Q: What are the two sequences?

The target, bacterial osmotically-inducible protein Y: MRNSYRKWMIVMIMVTFMAGLMACQTPAGRSAGGVVDDSTITSKVKAKLFGDESLSGFAIDVDTFKGEVTLTGGVKTEADIQHATELAKQVEGVKNVNNFLKVKK

The starting antibody Fv: VH: EVQLVESGGGLVQPGGSLRLSCAASGFTSDRGITHWVRQAPGKGLEWVASISLGNDNTYYADSVKGRFTISADTSKNTAYLQMNSLRAEDTAVYYCARLDVVMTTLELTYYWGQGTLVTVSS VL: DIQMTQSPSSLSASVGDRVTITCRASQSFPSDLAWYQQKPGKAPKLLIYSSAILASGVPSRFSGSRSGTDFTLTISSLQPEDFATYYCQQMRRFLITFGEGTKVEIK

Predicted starting complex, target first:
């Protein structure tokens, strides 16, 4: 991977740092019945992808920040890219899916 | 009820070979990721290899590439670690571990065996 | 490759103390971090997964949190059975990295 990839990894690390700060804290607006936190969203999205026949064998990274899910990694087909977004959106609390999946072999 | 049992450990000379087995029972899914993780005496945990049961993709730590091969036989619910060209630094307890999903709750779970000892010495 | 720097390497504490252990990811974008407890001669036991989710059957005195690339395991009131070695574990693209471990000893 070229120097450009390392620079983009640094930017992604900074975004993850901000997401981590927000995702791991108890929000001031927390209520007994309402808030689905980012760790739960991440876990449920991973479970959906892991349980899917076409996606379960592929290394997909899932990260969540304030309901914004980011998917990175490789899948088999272009249709799998769209399918992963559809599954992620089914999880309660997901506001948007940023899909950076790429087709691998 | 869910169980992972490692076997195949023992004493072997440097340059020798062993095959470890990880027998799984009680799992409700044929999908999963099986890992081998080792722990040298008095040391921390070190990942060795992984296999995705859905597509047989394999992944290896640099320290074992070219010497170790992970495989699976889903009809026997068993994963294997073939270890060739063994060295003294491969001496460790070898655990198998499996990531699985409880589909009714979408919870991720990790199961570990109790380990099998591999000793590489003359 | 992702490096996990775990600190401290050891600590001494008394029953009832609040204990904090930290793992820092070097440069990667970890999608999952787990915390394990291991006692001598035993397999690791999962405590926390997805940075903050308590595994089934684990006492509520254990908690996990994340701040950027820093991940923290907290034991709010240490009990006699909690004297053990603790490891963080990160997995990205099925490549797994463990922290070096933190030994929690009785003071």
């Amino acid at each position: 991977m070229r120097n450009s990839y390392r620079k983009w990894m640094i930017v992604m690390i900074m975004v993850t740092f901000m997401a981590g700060l927000m995702a791991c804290q108890t929000p001031a607006g927390r209520s007994a019945g309402g808030v689905v936190d980012d760790s739960t969203i991440t876990s449920k999205v991973k479970a959906k992808l892991f349980g899917d026949e076409s996606l379960s064998g592929f290394a997909i990274d899932v990260d969540t920040f304030k309901g914004e899910v980011t998917l990175t990694g490789g899948v088999k087909t272009e249709a799998d890219i769209q399918h992963a977004t559809e599954l992620a959106k089914q999880v309660e609390g997901v506001k948007n899916v940023n899909n950076f999946l790429k087709v691998k072999k | 009820e869910v169980q992972l049992v490692e076997s195949g450990g023992g004493l072997v000379q440097p340059g020798g070979s062993l095959r470890l087995s990880c027998a799984a029972s009680g799992f409700t899914s044929d999908r999963g990721i099986t890992h081998w993780v080792r722990q040298a005496p008095g040391k921390g945990l070190e990942w060795v290899a992984s296999i995705s049961l859905g597509n047989d993709n394999t992944y290896y730590a640099d320290s074992v590439k070219g010497r170790f091969t992970i495989s699976a036989d889903t009809s026997k619910n068993t994963a294997y670690l073939q270890m060739n060209s063994l060295r003294a630094e491969d001496t460790a307890v070898y655990y198998c571990a499996r990531l699985d999903v409880v589909m009714t709750t979408l919870e991720l779970t990790y199961y570990w065996g109790q380990g099998t000892l591999v000793t590489v010495s003359s | 490759d992702i490096q996990m720097t775990q600190s401290p390497s050891s600590l001494s504490a008394s029953v009832g103390d609040r204990v904090t252990i930290t793992c820092r990811a070097s440069q990667s974008f970890p999608s999952d971090l787990a915390w394990y407890q291991q006692k001598p001669g035993k397999a690791p036991k999962l405590l926390i997964y997805s940075s903050a989710i308590l595994a089934s059957g684990v006492p509520s005195r254990f908690s996990g949190s994340r701040s950027g690339t820093d991940f923290t395991l907290t034991i709010s009131s240490l009990q006699p059975e909690d004297f053990a070695t603790y490891y963080c574990q990160q997995m990205r693209r099925f490549l797994i990295t463990f922290g070096e471990g933190t030994k929690v000893e009785i003071k």

A: The site spans a target helix from Ser39 to Gly51, the following loop, and a strand carrying Asp61 and Asp63. Numbering is sequential along each chain; antibody residues are marked heavy or light, and unmarked ones are the target's. All structures and binding effects here are computed, not measured.

Q: What comes of swapping heavy leucine 106 to aspartate, light serine 28 to asparagine and light phenylalanine 29 to isoleucine?

A: Heavy Leu106 lies against Lys44, Ala47 and Lys48, light Ser28 grazes Ile13, and light Phe29 meets Met12 and Asp63. Predicted affinity decreases sharply, leaving no reliable placement. Aspartate may be too short and polar to cover alanine and the lysines' hydrocarbon stems, though any of the swaps could be responsible.

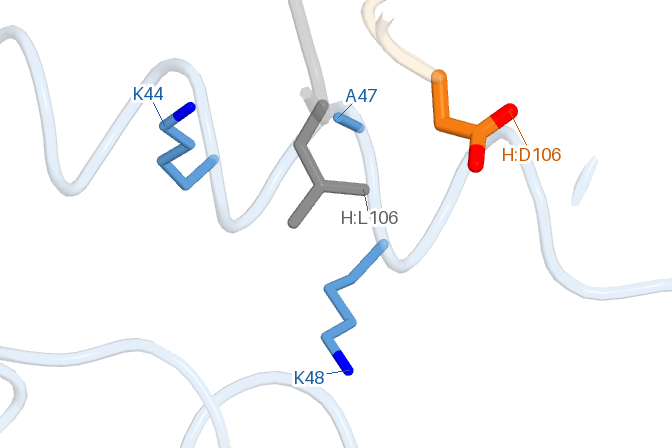
Heavy leucine 106 to aspartate, overlaid on the parent pose near Lys44, Ala47 and Lys48, with the old side chain gray, the new orange and the target blue. The close-ups each come from a single predicted structure, whose polar contacts are dashed; some don't hold up in repeat predictions, and the text doesn't count them.

Q: And light phenylalanine 29 to leucine with light arginine 93 to glutamine?

A: Light Phe29 touches Met12 and Asp63, while light Arg93 contacts Ala59 and salt-bridges Asp61. The modelled interface improves, making this the parent sequence for further swaps. The antibody shifts, light Leu29 only skims Asp63, and light Gln93 touches Ala59 and hydrogen-bonds to Asp61 through its backbone. The salt bridge seems dispensable.

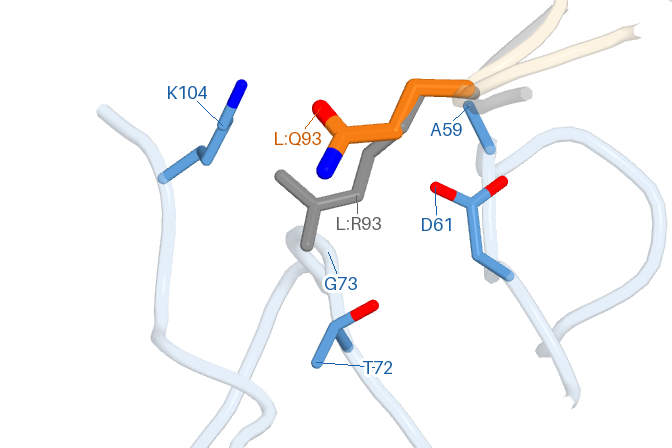
Light arginine 93 to glutamine near Ala59, Asp61 and Thr72, with the old binder overlaid on the new pose.

Q: What about light proline 30 to arginine and light leucine 54 to phenylalanine?

A: Light Pro30 rests on Asp61 and Asp63; light Leu54 has no lasting contact. The pair scores far below the parent sequence, and no dependable pose emerges. Arginine would complement those aspartates, but proline's rigidity may matter more, or the phenylalanine may disturb its own chain.

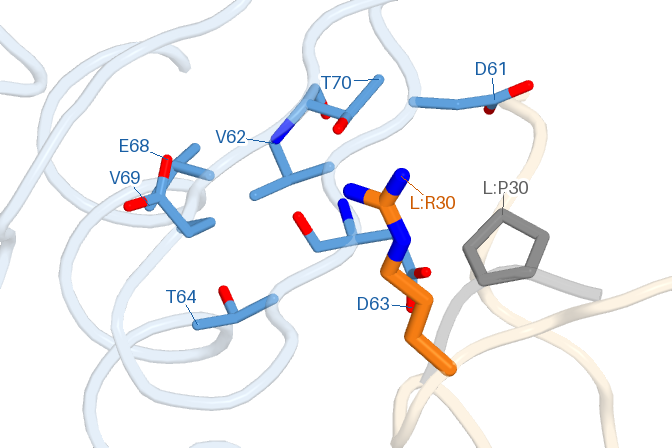
Light proline 30 to arginine, overlaid on the parent pose near Asp61 and Asp63.

Q: How do heavy glutamate 107 to asparagine and light alanine 52 to threonine fare?

A: Heavy Glu107 makes no consistent contact, and light Ala52 brushes Ser39. Predicted affinity is essentially unchanged, so the parent sequence stays. Heavy Asn107 hydrogen-bonds to Lys44 and light Thr52 to Ser39, while light Ile53 loses Thr40. The new bonds may merely replace bonds to water.

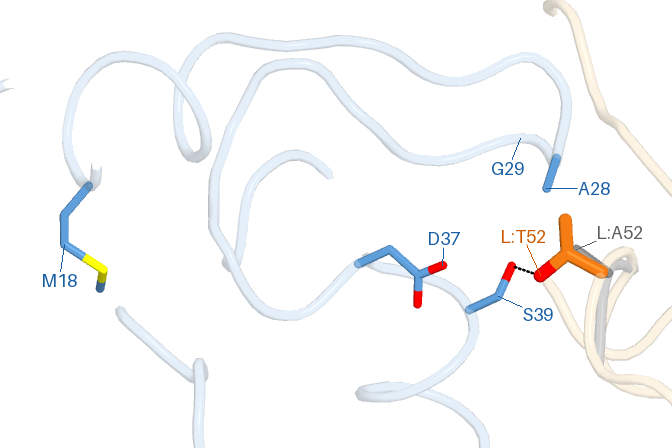
Light alanine 52 to threonine near Asp37 and Ser39.

Q: What happens with heavy methionine 103 to leucine and light phenylalanine 94 to asparagine?

A: Heavy Met103 covers Gly51, and light Phe94 touches Phe58 and Ala59. Predicted affinity increases, and both swaps are kept. Heavy Leu103 still covers Gly51, while light Asn94 retains only Ala59. A less flexible leucine or a smaller residue beside the target loop might help the antibody settle into its shifted pose.

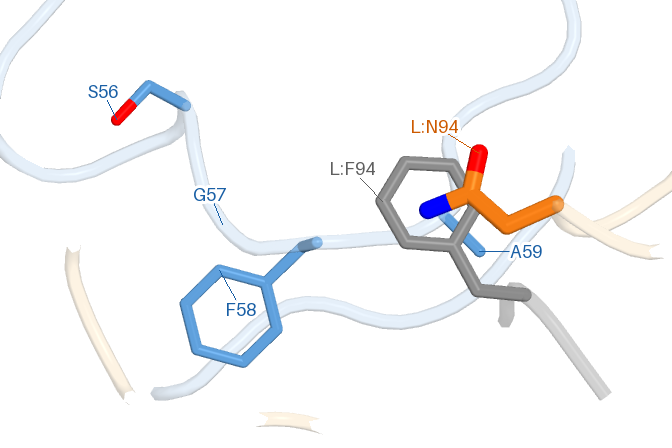
Light phenylalanine 94 to asparagine beside Phe58 and Ala59.

Q: And heavy glycine 54 to alanine alone?

A: The glycine has no regular partner on the target. This swap is predicted to be beneficial and joins the parent sequence. The pose adjusts, bringing both the new methyl group and heavy Arg31 against Ser56. Alanine probably fills a small gap and may also stiffen its loop.

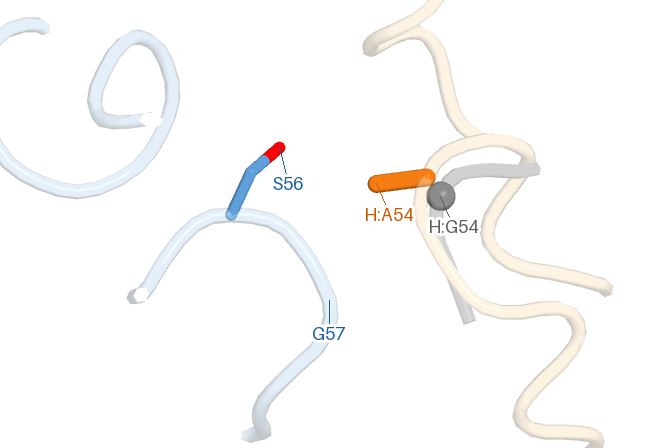
Heavy glycine 54 to alanine near Ser56 and Gly57.

Q: What does heavy asparagine 57 to aspartate do?

A: The asparagine hydrogen-bonds to the backbone of Gly57. Predicted affinity is lower, and the swap is dropped. Aspartate bonds to Ser56 and salt-bridges Lys76 instead. The antibody moves toward Phe58, while heavy Arg31 and heavy Ala54 leave Ser56 and heavy Ser52 leaves Gly57. The new contacts apparently fail to repay those losses.

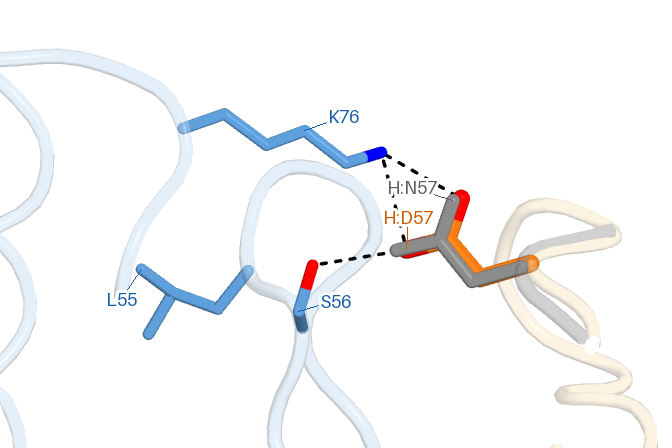
Heavy asparagine 57 to aspartate near Ser56 and Lys76, with the old binder overlaid on the new pose.

Q: What about heavy threonine 104 to glutamate?

A: The threonine has no persistent target contact. The swap is predicted to be neutral and is not adopted. Glutamate finds no partner either, so its charge presumably stays in water.

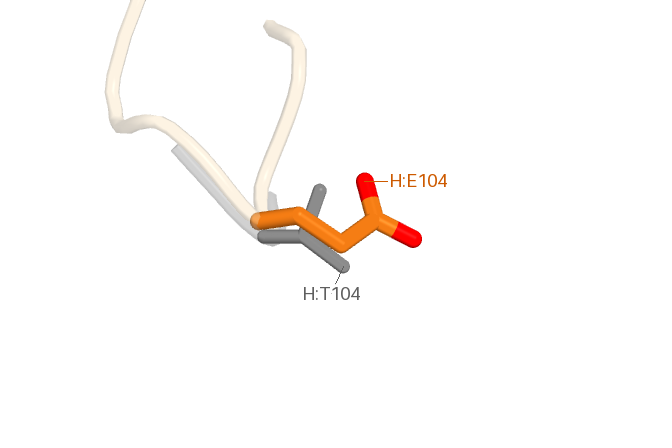
Heavy threonine 104 to glutamate, with no target residue close enough to draw.

Q: Suppose heavy asparagine 57 to aspartate comes with light methionine 91 to glutamate?

A: Heavy Asn57 bonds to Gly57's backbone, and light Met91 just reaches Lys46 and Asp61. The pair scores level with the parent sequence, which stands. Heavy Asp57 now salt-bridges Lys104, and light Asn94 gains a bond to Gly57 as heavy Asn55 loses one. Light Glu91 seems to offset the aspartate's cost, though its own faint contacts do not explain how.

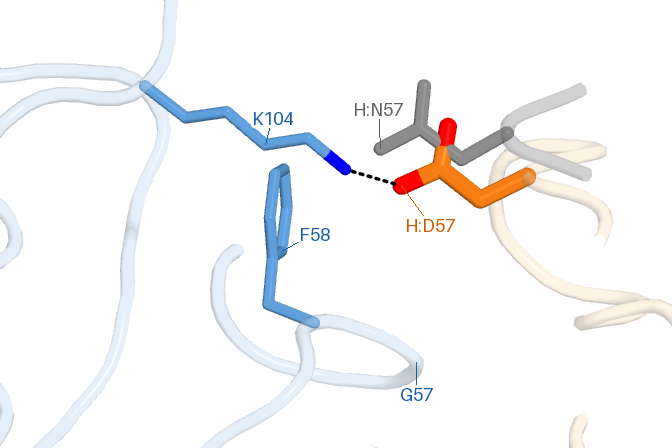
Heavy asparagine 57 to aspartate near Gly57, Phe58 and Lys104.

Q: What follows from heavy arginine 31 to aspartate and heavy isoleucine 33 to glutamate?

A: Heavy Arg31 bonds to Gly51's backbone and touches Glu53 and Ser56; heavy Ile33 sits on Phe50. The modelled interface deteriorates severely, with no trustworthy pose, and both swaps are discarded. Likely causes are aspartate being repelled by Glu53 and glutamate placing a charge against an aromatic ring.

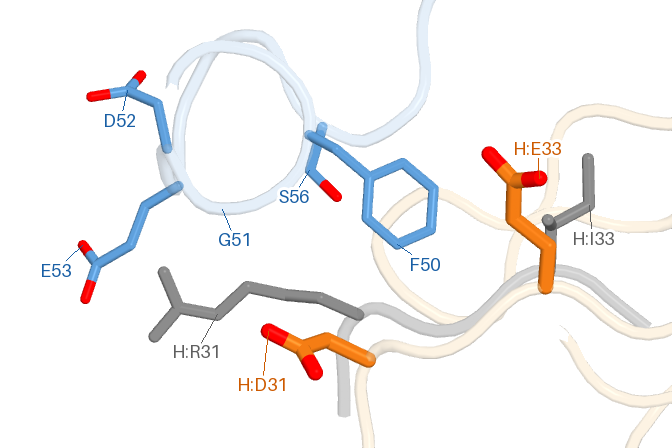
Heavy arginine 31 to aspartate and heavy isoleucine 33 to glutamate, overlaid on the parent pose near Phe50, Gly51 and Glu53.

Q: And heavy serine 52 to glutamate with heavy leucine 106 to isoleucine?

A: Heavy Ser52 touches Gly57, and heavy Leu106 covers Ala47 and Lys48. The combination is predicted to be deleterious and is set aside. Heavy Ile106 keeps those contacts and adds Lys44, while heavy Glu52 hydrogen-bonds along Ser56 to Phe58. However, heavy Arg31 and heavy Ala54 lose Ser56, and heavy Asn55 its bond to Gly57. The longer glutamate may displace better-fitting neighbours.

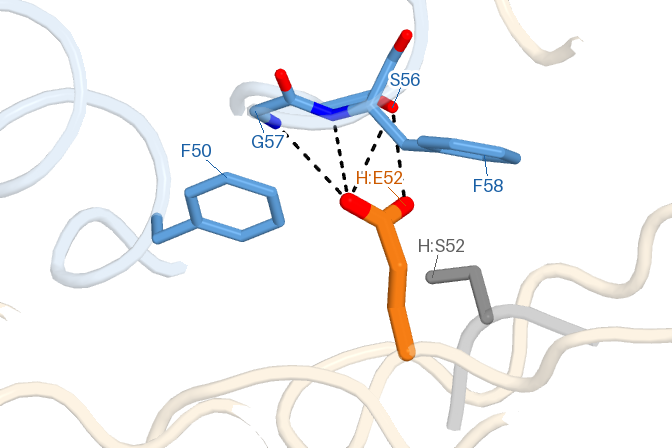
Heavy serine 52 to glutamate beside Ser56, Gly57 and Phe58.

Q: How about heavy glycine 32 to alanine, heavy leucine 99 to phenylalanine and light isoleucine 53 to valine?

A: Heavy Gly32 grazes Phe50, heavy Leu99 presses against it, and light Ile53 touches Ser39 and Thr40. Predicted affinity is higher, and all three enter the parent sequence. Heavy Ala32 still grazes Phe50, and light Val53 keeps only Ser39. In the shifted pose, heavy Phe99 and heavy Arg31 both meet Phe50, while heavy Asn55 and heavy Tyr59 form new bonds to the target loop's backbone. Aromatic packing plausibly helps, but no swap is isolated.

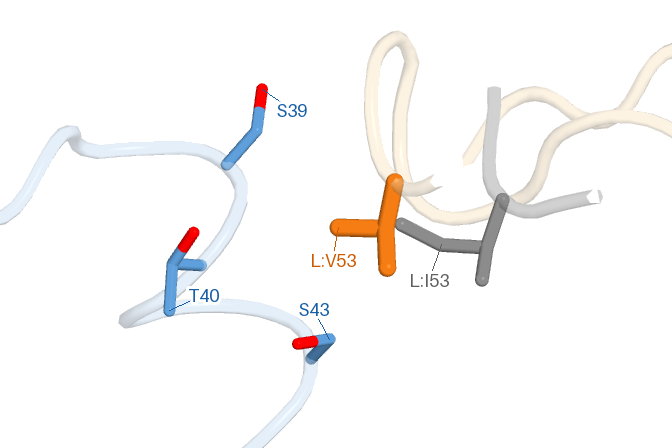
Light isoleucine 53 to valine near Ser39, Thr40 and Ser43.

Q: What of light serine 28 to lysine, light serine 50 to histidine and light glutamine 93 to glutamate?

A: Light Ser28 touches Trp8, and light Ser50 meets Ser39 and Ser43. Light Gln93 touches Ala59 and hydrogen-bonds to Asp61 and Thr72's backbone. This set scores below the parent sequence and is left behind. Light Lys28 loses Trp8, light His50 adds Lys46 as light Tyr49 leaves Ser43, and light Glu93 keeps its backbone bond but puts negative charge beside Asp61. That repulsion probably contributes.

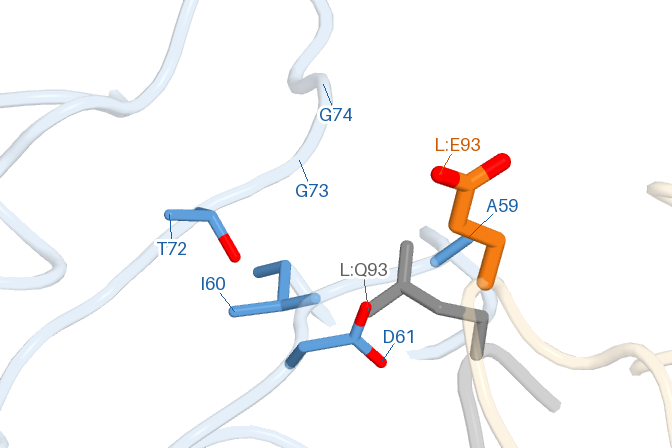
Light glutamine 93 to glutamate near Ala59, Asp61 and Thr72.

Q: And heavy isoleucine 33 to leucine?

A: The isoleucine lies against Phe50. Predicted affinity holds steady, so isoleucine remains. Leucine makes the same contact, and heavy Leu108 regains a contact with Ala47. Nonpolar character seems to matter more here than branching.

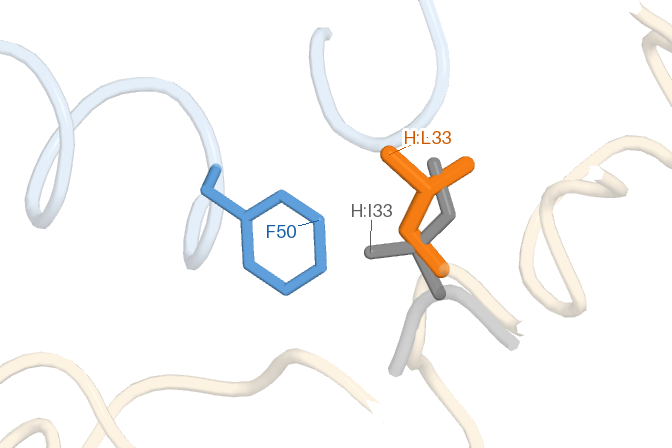
Heavy isoleucine 33 to leucine beside Phe50.

Q: What does light glutamine 93 to lysine give?

A: The glutamine engages Ala59, Asp61 and Thr72. The modelled interface neither improves nor deteriorates appreciably, and glutamine stays. Lysine keeps only the backbone bond to Asp61, forming no salt bridge, while light Ser31 gains bonds to Asp63. Those may compensate, or the backbone bond may be what counts most.

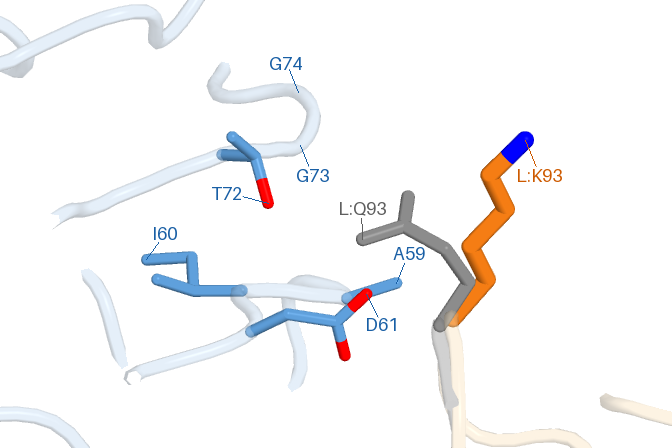
Light glutamine 93 to lysine near Ala59, Asp61 and Thr72.

Q: Which design is best overall?

A: The one carrying heavy Ala32, Ala54, Phe99 and Leu103 with light Leu29, Val53, Gln93 and Asn94. Its predicted affinity is far higher than the starting antibody's, and its interface is confidently modelled.

Its sequence: VH: EVQLVESGGGLVQPGGSLRLSCAASGFTSDRAITHWVRQAPGKGLEWVASISLANDNTYYADSVKGRFTISADTSKNTAYLQMNSLRAEDTAVYYCARFDVVLTTLELTYYWGQGTLVTVSS VL: DIQMTQSPSSLSASVGDRVTITCRASQSLPSDLAWYQQKPGKAPKLLIYSSAVLASGVPSRFSGSRSGTDFTLTISSLQPEDFATYYCQQMRQNLITFGEGTKVEIK

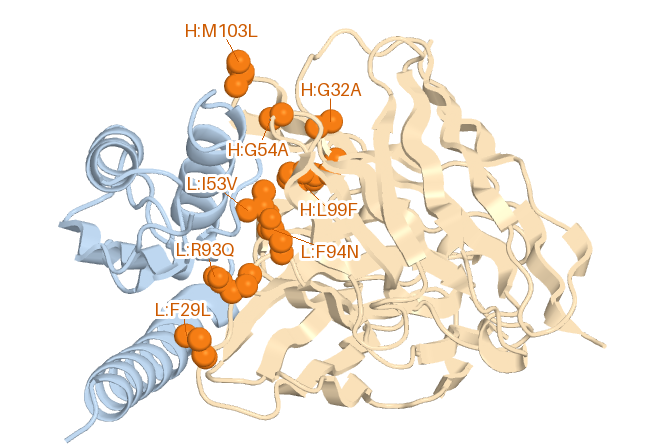
The final complex, target pale blue and binder pale orange, with side chains that differ from the start as orange spheres.

Q: What does this target want from a binder?

A: The predictions favor nonpolar cover along the helix: heavy Ile33 or leucine, heavy Phe99 and heavy Val101 around Phe50, heavy Leu103 over Gly51, and heavy Leu106 across Lys44, Ala47 and Lys48. The target loop suits small or uncharged polar partners, with heavy Ser52 and heavy Ala54 fitting against it and heavy Asn55, Asn57 and Tyr59 bonding to its backbone. Light Gln93, or lysine, offers a backbone bond to Asp61, while light Asp32 pairs with Lys46 and light Arg66 with Asp63.

The predictions argue against acidic residues at heavy 31, 33, 52 and 106 or light 93, and against replacing light Pro30, though that evidence comes from combined swaps. Aspartate at heavy 57 is disfavored on its own, and extra hydrogen bonds or salt bridges bring no modelled gain in the rounds where they displace existing contacts with the target loop.